# Shaping a nanobody against a Sphaerochaeta putative redox protein

A site that mixes exposed backbone, greasy side chains and charges of both signs poses several chemical problems at once. A binder must replace the water around polar groups, cover nonpolar surface and place its own charges with care. A putative redox protein from Sphaerochaeta offered such a site to a nanobody, where a strand ran beside a helix.

Target sequence: MLEIDARGLSCPQPVIETKKVLDRKIEKVTVLVDNQAAYENVTRYAKAAKYEVAAEKDGDSWSLVLTKA

Starting nanobody: DVQLVESGGGLVQPGGSLRLSCAASGRTSRIKLIGWFRQAPGKEREFVVAITSGGRIHDAVSLEGRFTISRDNAKNTVYLQINSLRPEDTAVYYCASSPITTDEDIDLLGLMSYWGQGTLVTVSS

A model of the two together, with the target as the first chain:
């Protein structure tokens, strides 16, 4: 299990933290974000890196499960 | 937005012990992994030991258990206890933290987001 808690991080930090993990080709990663911009930017980056994204909203936050395609 | 300050380094004799401290400030709730790395002259920075916010400890197998991490959450401080010091332990010791947590045995060096300035430990014969 690997989890990135990117809630409260300012743009572009959520993508920067996600990049560290996806560059290592980790099979499954969960990213926690708390704003629409982070949700969209992490999703776009992950898809460009050939990861599938499953998003689940939990209150005011999203849990993005990234799975290597 | 997380600041880390190491202290406790110095000159010690072989066989001695030393405790290093890493005081964290700023947005410390974002620390999901915090630990110790070291860099000897002319060598690459290497992992020593780390602890997750959940209390899981990651340690480097090659260090033979001589390095123990502990945490005082009330002070936002982690400690590195170094026992049975050897000349090859001479290095700058760095505290580092990350908003990334894992229970997997993977390279933690590349996951670190915030670094202290380091504290020098010299072990002289």
């Amino acid at each position: 299990m690997l989890e990135i808690d990117a809630r409260g991080l300012s743009c572009p930090q959520p993508v920067i933290e996600t990049k560290k993990v996806l560059d290592r080709k980790i099979e499954k990663v969960t990213v926690l974000v708390d704003n629409q911009a982070a949700y969209e930017n992490v999703t776009r980056y992950a898809k460009a890196a050939k990861y599938e994204v499953a998003a689940e909203k939990d209150g005011d936050s999203w849990s993005l499960v990234l799975t290597k395609a | 937005d997380v600041q880390l300050v190491e202290s406790g380094g110095g000159l010690v004799q072989p066989g001695g012990s030393l405790r290093l401290s890493c005081a964290a400030s700023g947005r410390t709730s974002r620390i999901k992994l915090i630990g110790w790395f070291r860099q000897a002259p002319g060598k690459e920075r290497e992992f020593v030991v780390a602890i997750t916010s959940g209390g899981r400890i990651h340690d480097a197998v090659s260090l033979e258990g001589r390095f123990t991490i502990s945490r005082d959450n009330a002070k936002n401080t982690v400690y590195l206890q170094i026992n049975s010091l050897r000349p090859e332990d001479t290095a700058v010791y760095y505290c580092a933290s990350s908003p990334i947590t894992t229970d997997e045995d993977i390279d933690l060096l590349g996951l670190m987001s915030y670094w202290g300035q380091g504290t020098l430990v010299t072990v002289s014969s």

Every structure and every change in binding came from computation, with nothing measured. Numbering is sequential along each chain and follows no antibody scheme.

Initially, binder residues 99 to 104 in CDR3 lay along the target's first five residues, pairing backbone with backbone. Binder Ser113 reached the helix, while CDR1 met target Asp5 and the following loop. Each round mutated the working design, the best so far, and only improvements were carried forward.

## 1. S113N

In the S113N variant, the binder's predicted hold on the target was weaker. Ser113 had hydrogen-bonded to both Glu17 and Lys20 on the target helix. Asparagine kept only the Glu17 bond, and the backbone of binder Met112 also lost Lys20, suggesting that the longer amide fitted this network poorly.

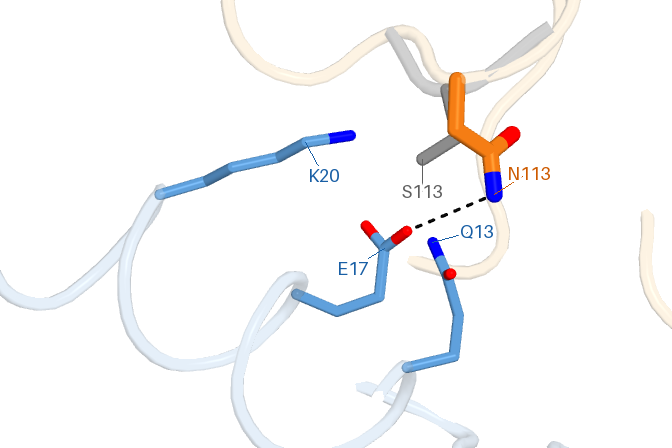
S113N beside target Gln13, Glu17 and Lys20, with the old side chain gray, the new one orange and target residues blue. Throughout, dashed lines are the polar contacts of just the one model drawn; the text counts only contacts that most of the models share.

## 2. E104G/S113Y

With the working design as the baseline, E104G/S113Y sharply lowered predicted affinity. Binder Glu104 had held target Met1, and Ser113 had bridged target Glu17 and Lys20, but the variant could not be placed reliably. A bulky ring at the helix, a more flexible CDR3, or both may have been responsible.

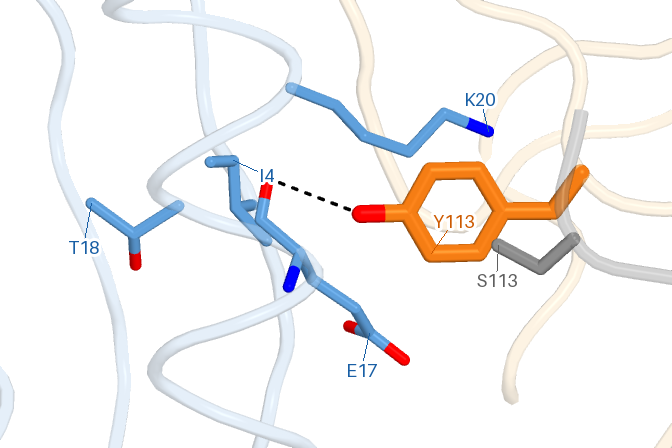
S113Y near target Ile4, Glu17, Thr18 and Lys20.

## 3. G110V

The G110V variant was predicted to bind about as strongly as the working design. Gly110 in CDR3 had only grazed target Lys20 and Arg24. Valine rested against Arg24, and binder Ile106 met target Ile26, yet the added contact brought no clear benefit.

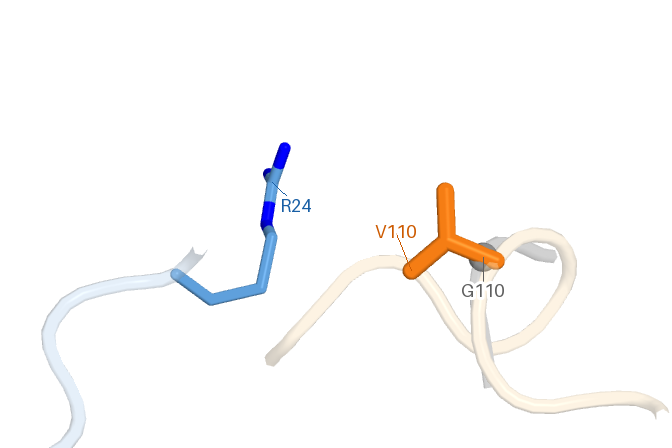
G110V beside target Arg24.

## 4. I100Y

The prediction flagged I100Y as probably far looser than the working design. Ile100 in CDR3 had nestled among target Leu2, Ile4 and Val21, between strand and helix. Tyrosine gave no convincing bound arrangement, plausibly because this nonpolar patch could not accommodate a large ring with a polar tip.

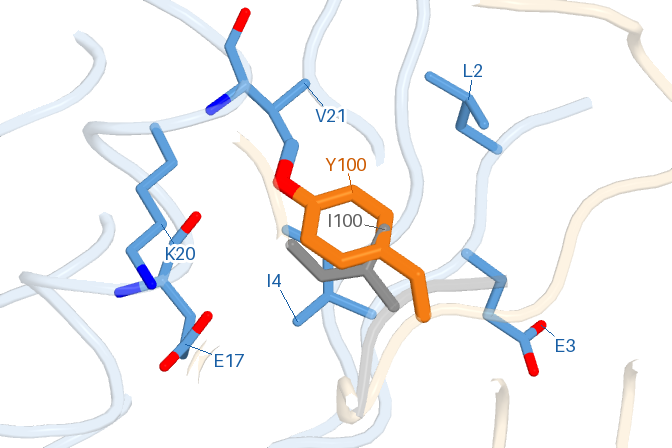
I100Y with target residues including Leu2, Ile4 and Val21.

## 5. G110P

With G110P, the binder's modelled hold was stronger, and the mutation was kept. Proline lay against target Arg24, which glycine had scarcely reached, and binder Ile100 gained contact with target Lys20. Valine had also reached Arg24 without benefit, so the gain more likely came from proline restricting the backbone of CDR3.

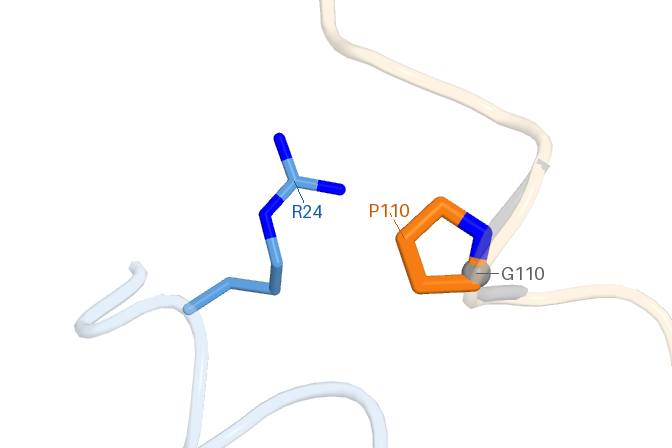
G110P beside target Arg24.

## 6. L111D

Against the new working design, L111D greatly lowered computed affinity. Leu111 in CDR3 had only brushed target Lys20 and Val21, yet aspartate left no dependable model of the complex. The leucine may have supported the loop or sheltered nonpolar surface, roles ill suited to a carboxylate.

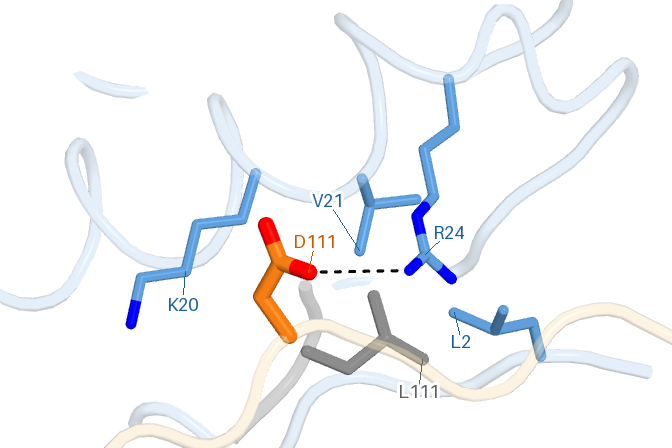
L111D near target Leu2, Lys20, Val21 and Arg24.

## 7. T101E

The T101E variant was predicted to bind less strongly than the working design. This CDR3 position kept its backbone hydrogen bond with target Glu3, so the contacts did not explain the loss. Repulsion between the two glutamates was one possibility.

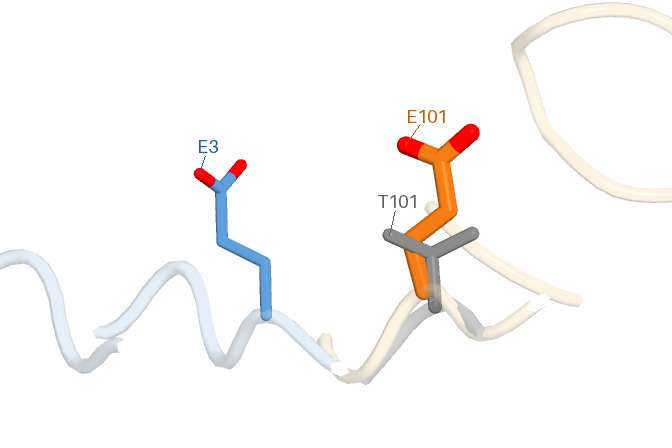
T101E beside target Glu3.

## 8. P99R

In predicted binding, P99R was probably indistinguishable from the working design. Arginine preserved this CDR3 position's backbone pairing with target Asp5 and added hydrogen bonds to the backbones of Asp5 and Arg7. Its packing moved from target Glu17 to Asp5 and Leu9, while binder Arg30 shifted toward target Asp5 and Arg7. Gains and losses may have cancelled.

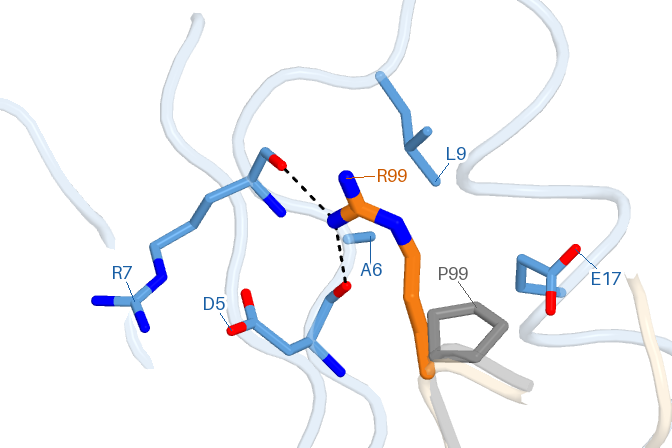
P99R with target residues including Asp5, Arg7, Leu9 and Glu17.

## 9. T102S

In the T102S variant, the predicted hold was much weaker. Serine in CDR3 still touched target Leu2 but lost threonine's hydrogen bond to the backbone of target Met1. Binder Asp103 also lost a bond there, and binder Arg30 rearranged. Threonine's methyl group may have oriented its hydroxyl and steadied this stretch.

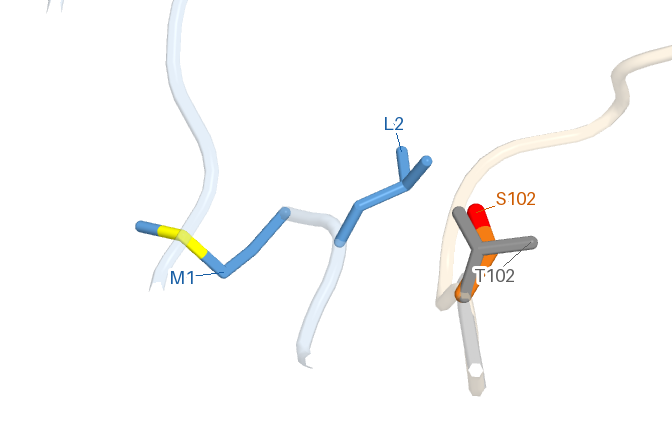
T102S beside target Met1 and Leu2.

## 10. K32R

Relative to the working design, K32R raised predicted affinity and was carried forward. Arginine in CDR1 retained lysine's packing and salt bridge with target Asp5. Binder Arg30 gained its own bridge to Asp5 and exchanged a backbone partner, target Gly8, for Arg7. Better pairing with the carboxylate may have outweighed both arginines' closeness to the positive Arg7.

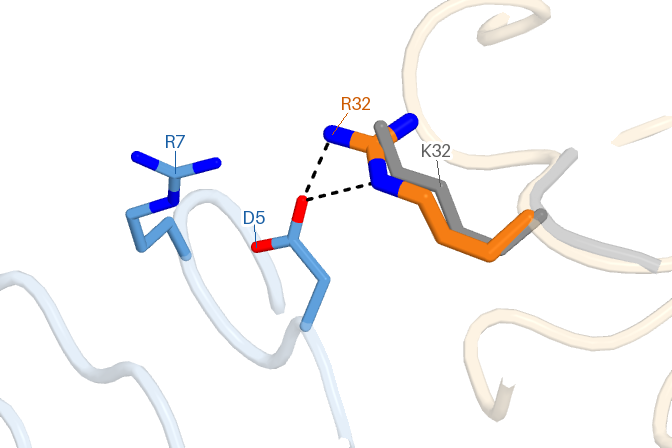
K32R beside target Asp5 and Arg7.

## 11. E104D

The E104D variant was expected to bind about as strongly as the working design. Either acid at this CDR3 position hydrogen-bonded to the backbone of target Met1, so the difference in length seemed unimportant.

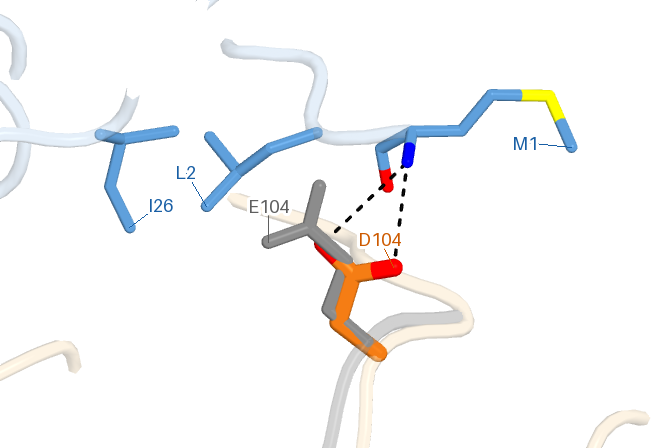
E104D near target Met1, Leu2 and Ile26.

## 12. S98Y/T101D

Modelling marked S98Y/T101D as probably much looser than the working design. In CDR3, Ser98 had skimmed target Glu17, while Thr101 had paired with and leaned on target Glu3. No trustworthy complex emerged afterward. Crowding by tyrosine and repulsion between aspartate and Glu3 were both plausible, but could not be separated.

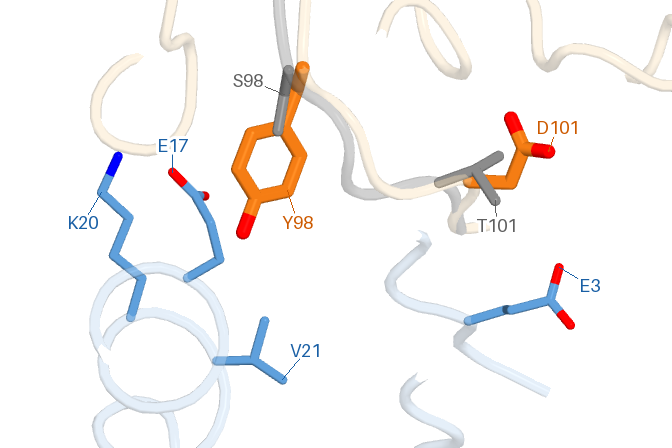
S98Y/T101D near target Glu3, Glu17, Lys20 and Val21.

## 13. R30D/S98T

With R30D/S98T, the binder's computed hold was far weaker. Arg30 in CDR1 had bonded to target Asp5 and the backbone of Arg7, whereas aspartate merely grazed target Leu9. Binder position 98 remained marginal to target Glu17. An acid near Asp5 may have been repelled, although the threonine could also have disturbed CDR3.

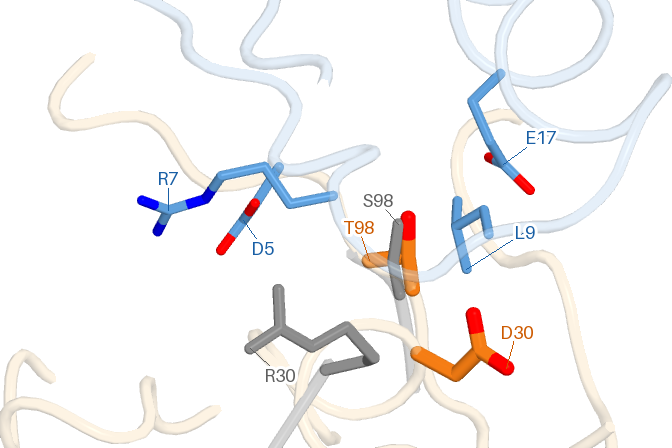
R30D/S98T near target Asp5, Arg7, Leu9 and Glu17.

## 14. L111N

Compared with the working design, L111N steeply lowered predicted affinity. Binder Leu111 by now rested on target Lys20, and asparagine left the binding geometry uncertain. Since a neutral amide fared as poorly as aspartate had, loss of nonpolar bulk seemed a better explanation than charge alone.

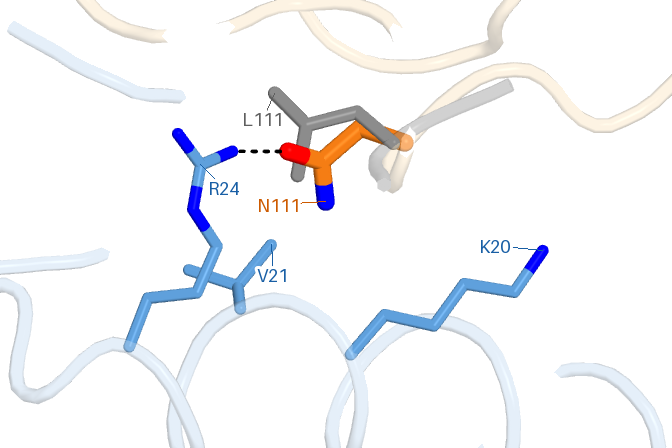
L111N near target Lys20, Val21 and Arg24.

## 15. I106V

The I106V variant bound, by prediction, about as strongly as the working design. Ile106 in CDR3 had lightly touched target Leu2 and Ile26. Valine brushed only Ile26, while binder Glu104 settled against target Met1. This peripheral position apparently tolerated trimming.

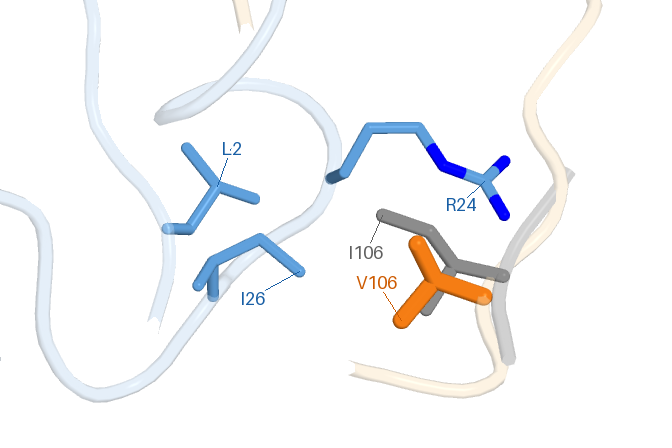
I106V near target Leu2, Arg24 and Ile26.

## 16. D103Y

D103Y was probably indistinguishable from the working design in computed affinity. Tyrosine lost this CDR3 position's backbone pairing with target Met1 and only skirted Met1 and Leu2. CDR1 also lost bonds to target Gly8 and Asp5. New contacts may have compensated, including binder Pro99 against target Ile4 and another hydrogen bond from binder Thr101 to the target's Glu3 backbone.

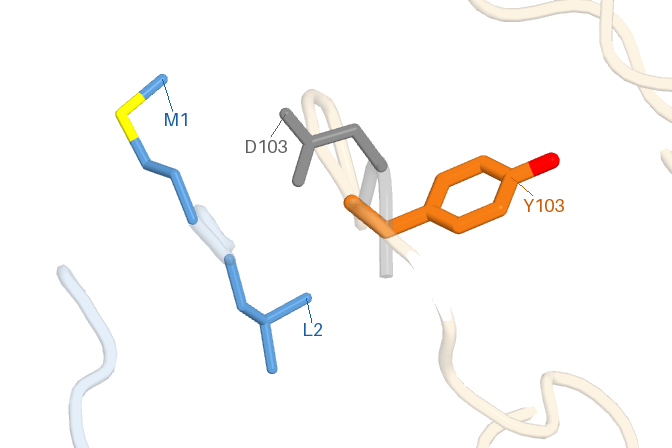
D103Y beside target Met1 and Leu2.

## 17. D103V

In the D103V variant, the predicted hold was weaker. Valine lost the pairing with target Met1 and found no lasting contact, while binder Arg30 lost its bridge to target Asp5. Tyrosine had shared both losses and the same gains at binder Pro99 and Thr101, so the contacts did not clearly explain the difference.

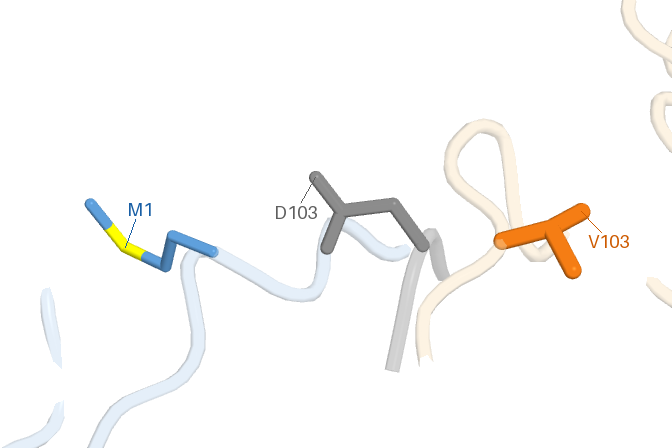
D103V beside target Met1.

## 18. R30S/S113T

With the working design as the baseline, R30S/S113T raised predicted affinity, and both mutations were kept. Binder Thr113 preserved the hydrogen bonds to target Glu17 and Lys20 and added packing against Glu17. Binder Ser30 made no persistent contact, giving up arginine's bonds but also removing a positive charge near target Arg7. Either change, or both, could have helped.

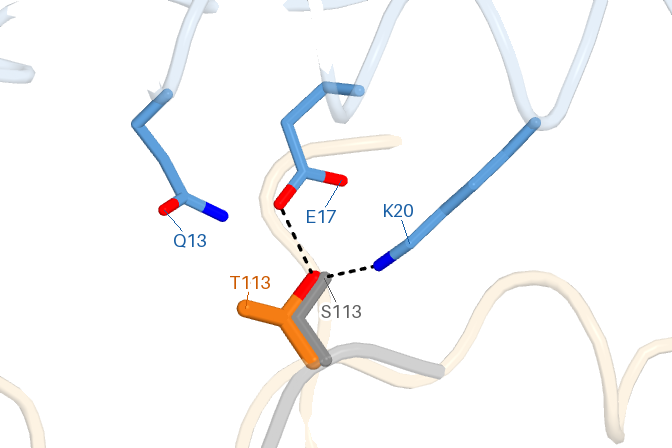
S113T beside target Gln13, Glu17 and Lys20.

## 19. I100V/T113D

The I100V/T113D variant was predicted to bind far less strongly than the working design. Binder Ile100 had contacted target Leu2, Ile4, Lys20 and Val21, and Thr113 had bridged target Glu17 and Lys20. The variant had no well-defined placement. Valine may have underfilled the patch, and aspartate may have repelled Glu17, but neither was tested alone.

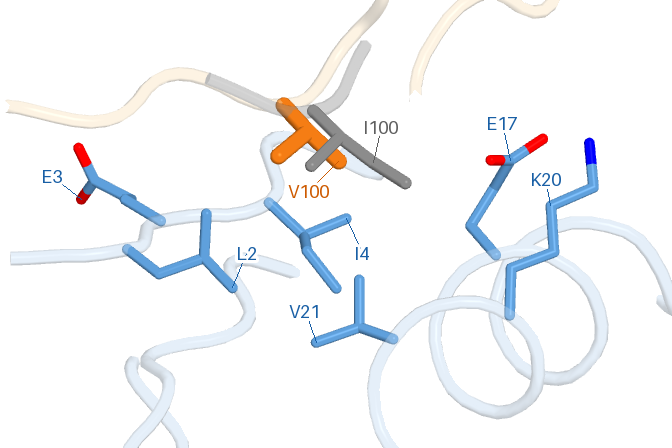
I100V with target residues including Leu2, Ile4, Lys20 and Val21.

## What the target wanted from a binder

The best design came from round 18 and carried R30S/K32R/G110P/S113T. Its predicted binding was far better than that of the starting nanobody, and its interface was modelled with confidence.

Final nanobody: DVQLVESGGGLVQPGGSLRLSCAASGRTSSIRLIGWFRQAPGKEREFVVAITSGGRIHDAVSLEGRFTISRDNAKNTVYLQINSLRPEDTAVYYCASSPITTDEDIDLLPLMTYWGQGTLVTVSS

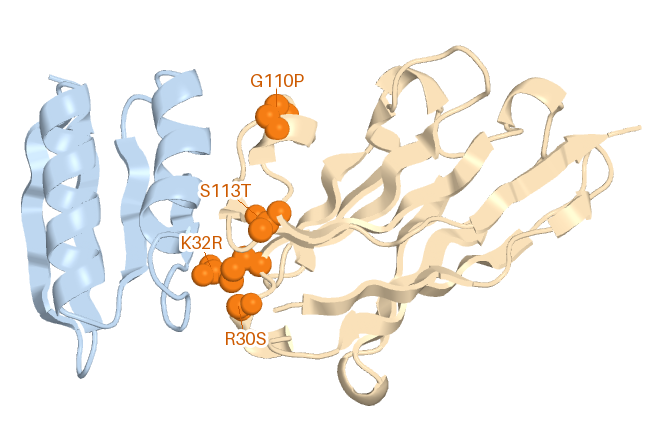
The final complex, with the target pale blue, the binder pale orange and side chains that differ from the start as orange spheres.

The predictions favored a CDR3 whose backbone at positions 99, 101 and 103 paired with target Asp5, Glu3 and Met1. Within that stretch, they favored aliphatic Ile100 in the nonpolar patch and threonines at 101 and 102. Toward the helix, the preferred binder had rigid Pro110, nonpolar Leu111 and a small hydroxyl side chain at 113 bridging target Glu17 and Lys20. In CDR1, Arg32 was favored and ended up forming salt bridges with target Glu3 and Asp5.

Binder positions 99, 104 and 106 each tolerated a substitution, and Arg30 was dispensable alongside S113T. The predictions argued against tyrosine at binder position 100, glutamate at 101, serine at 102, valine at 103, small polar residues at 111 and asparagine at 113. Acids at 30 and 113 also looked unfavorable, although that evidence came only from paired mutations.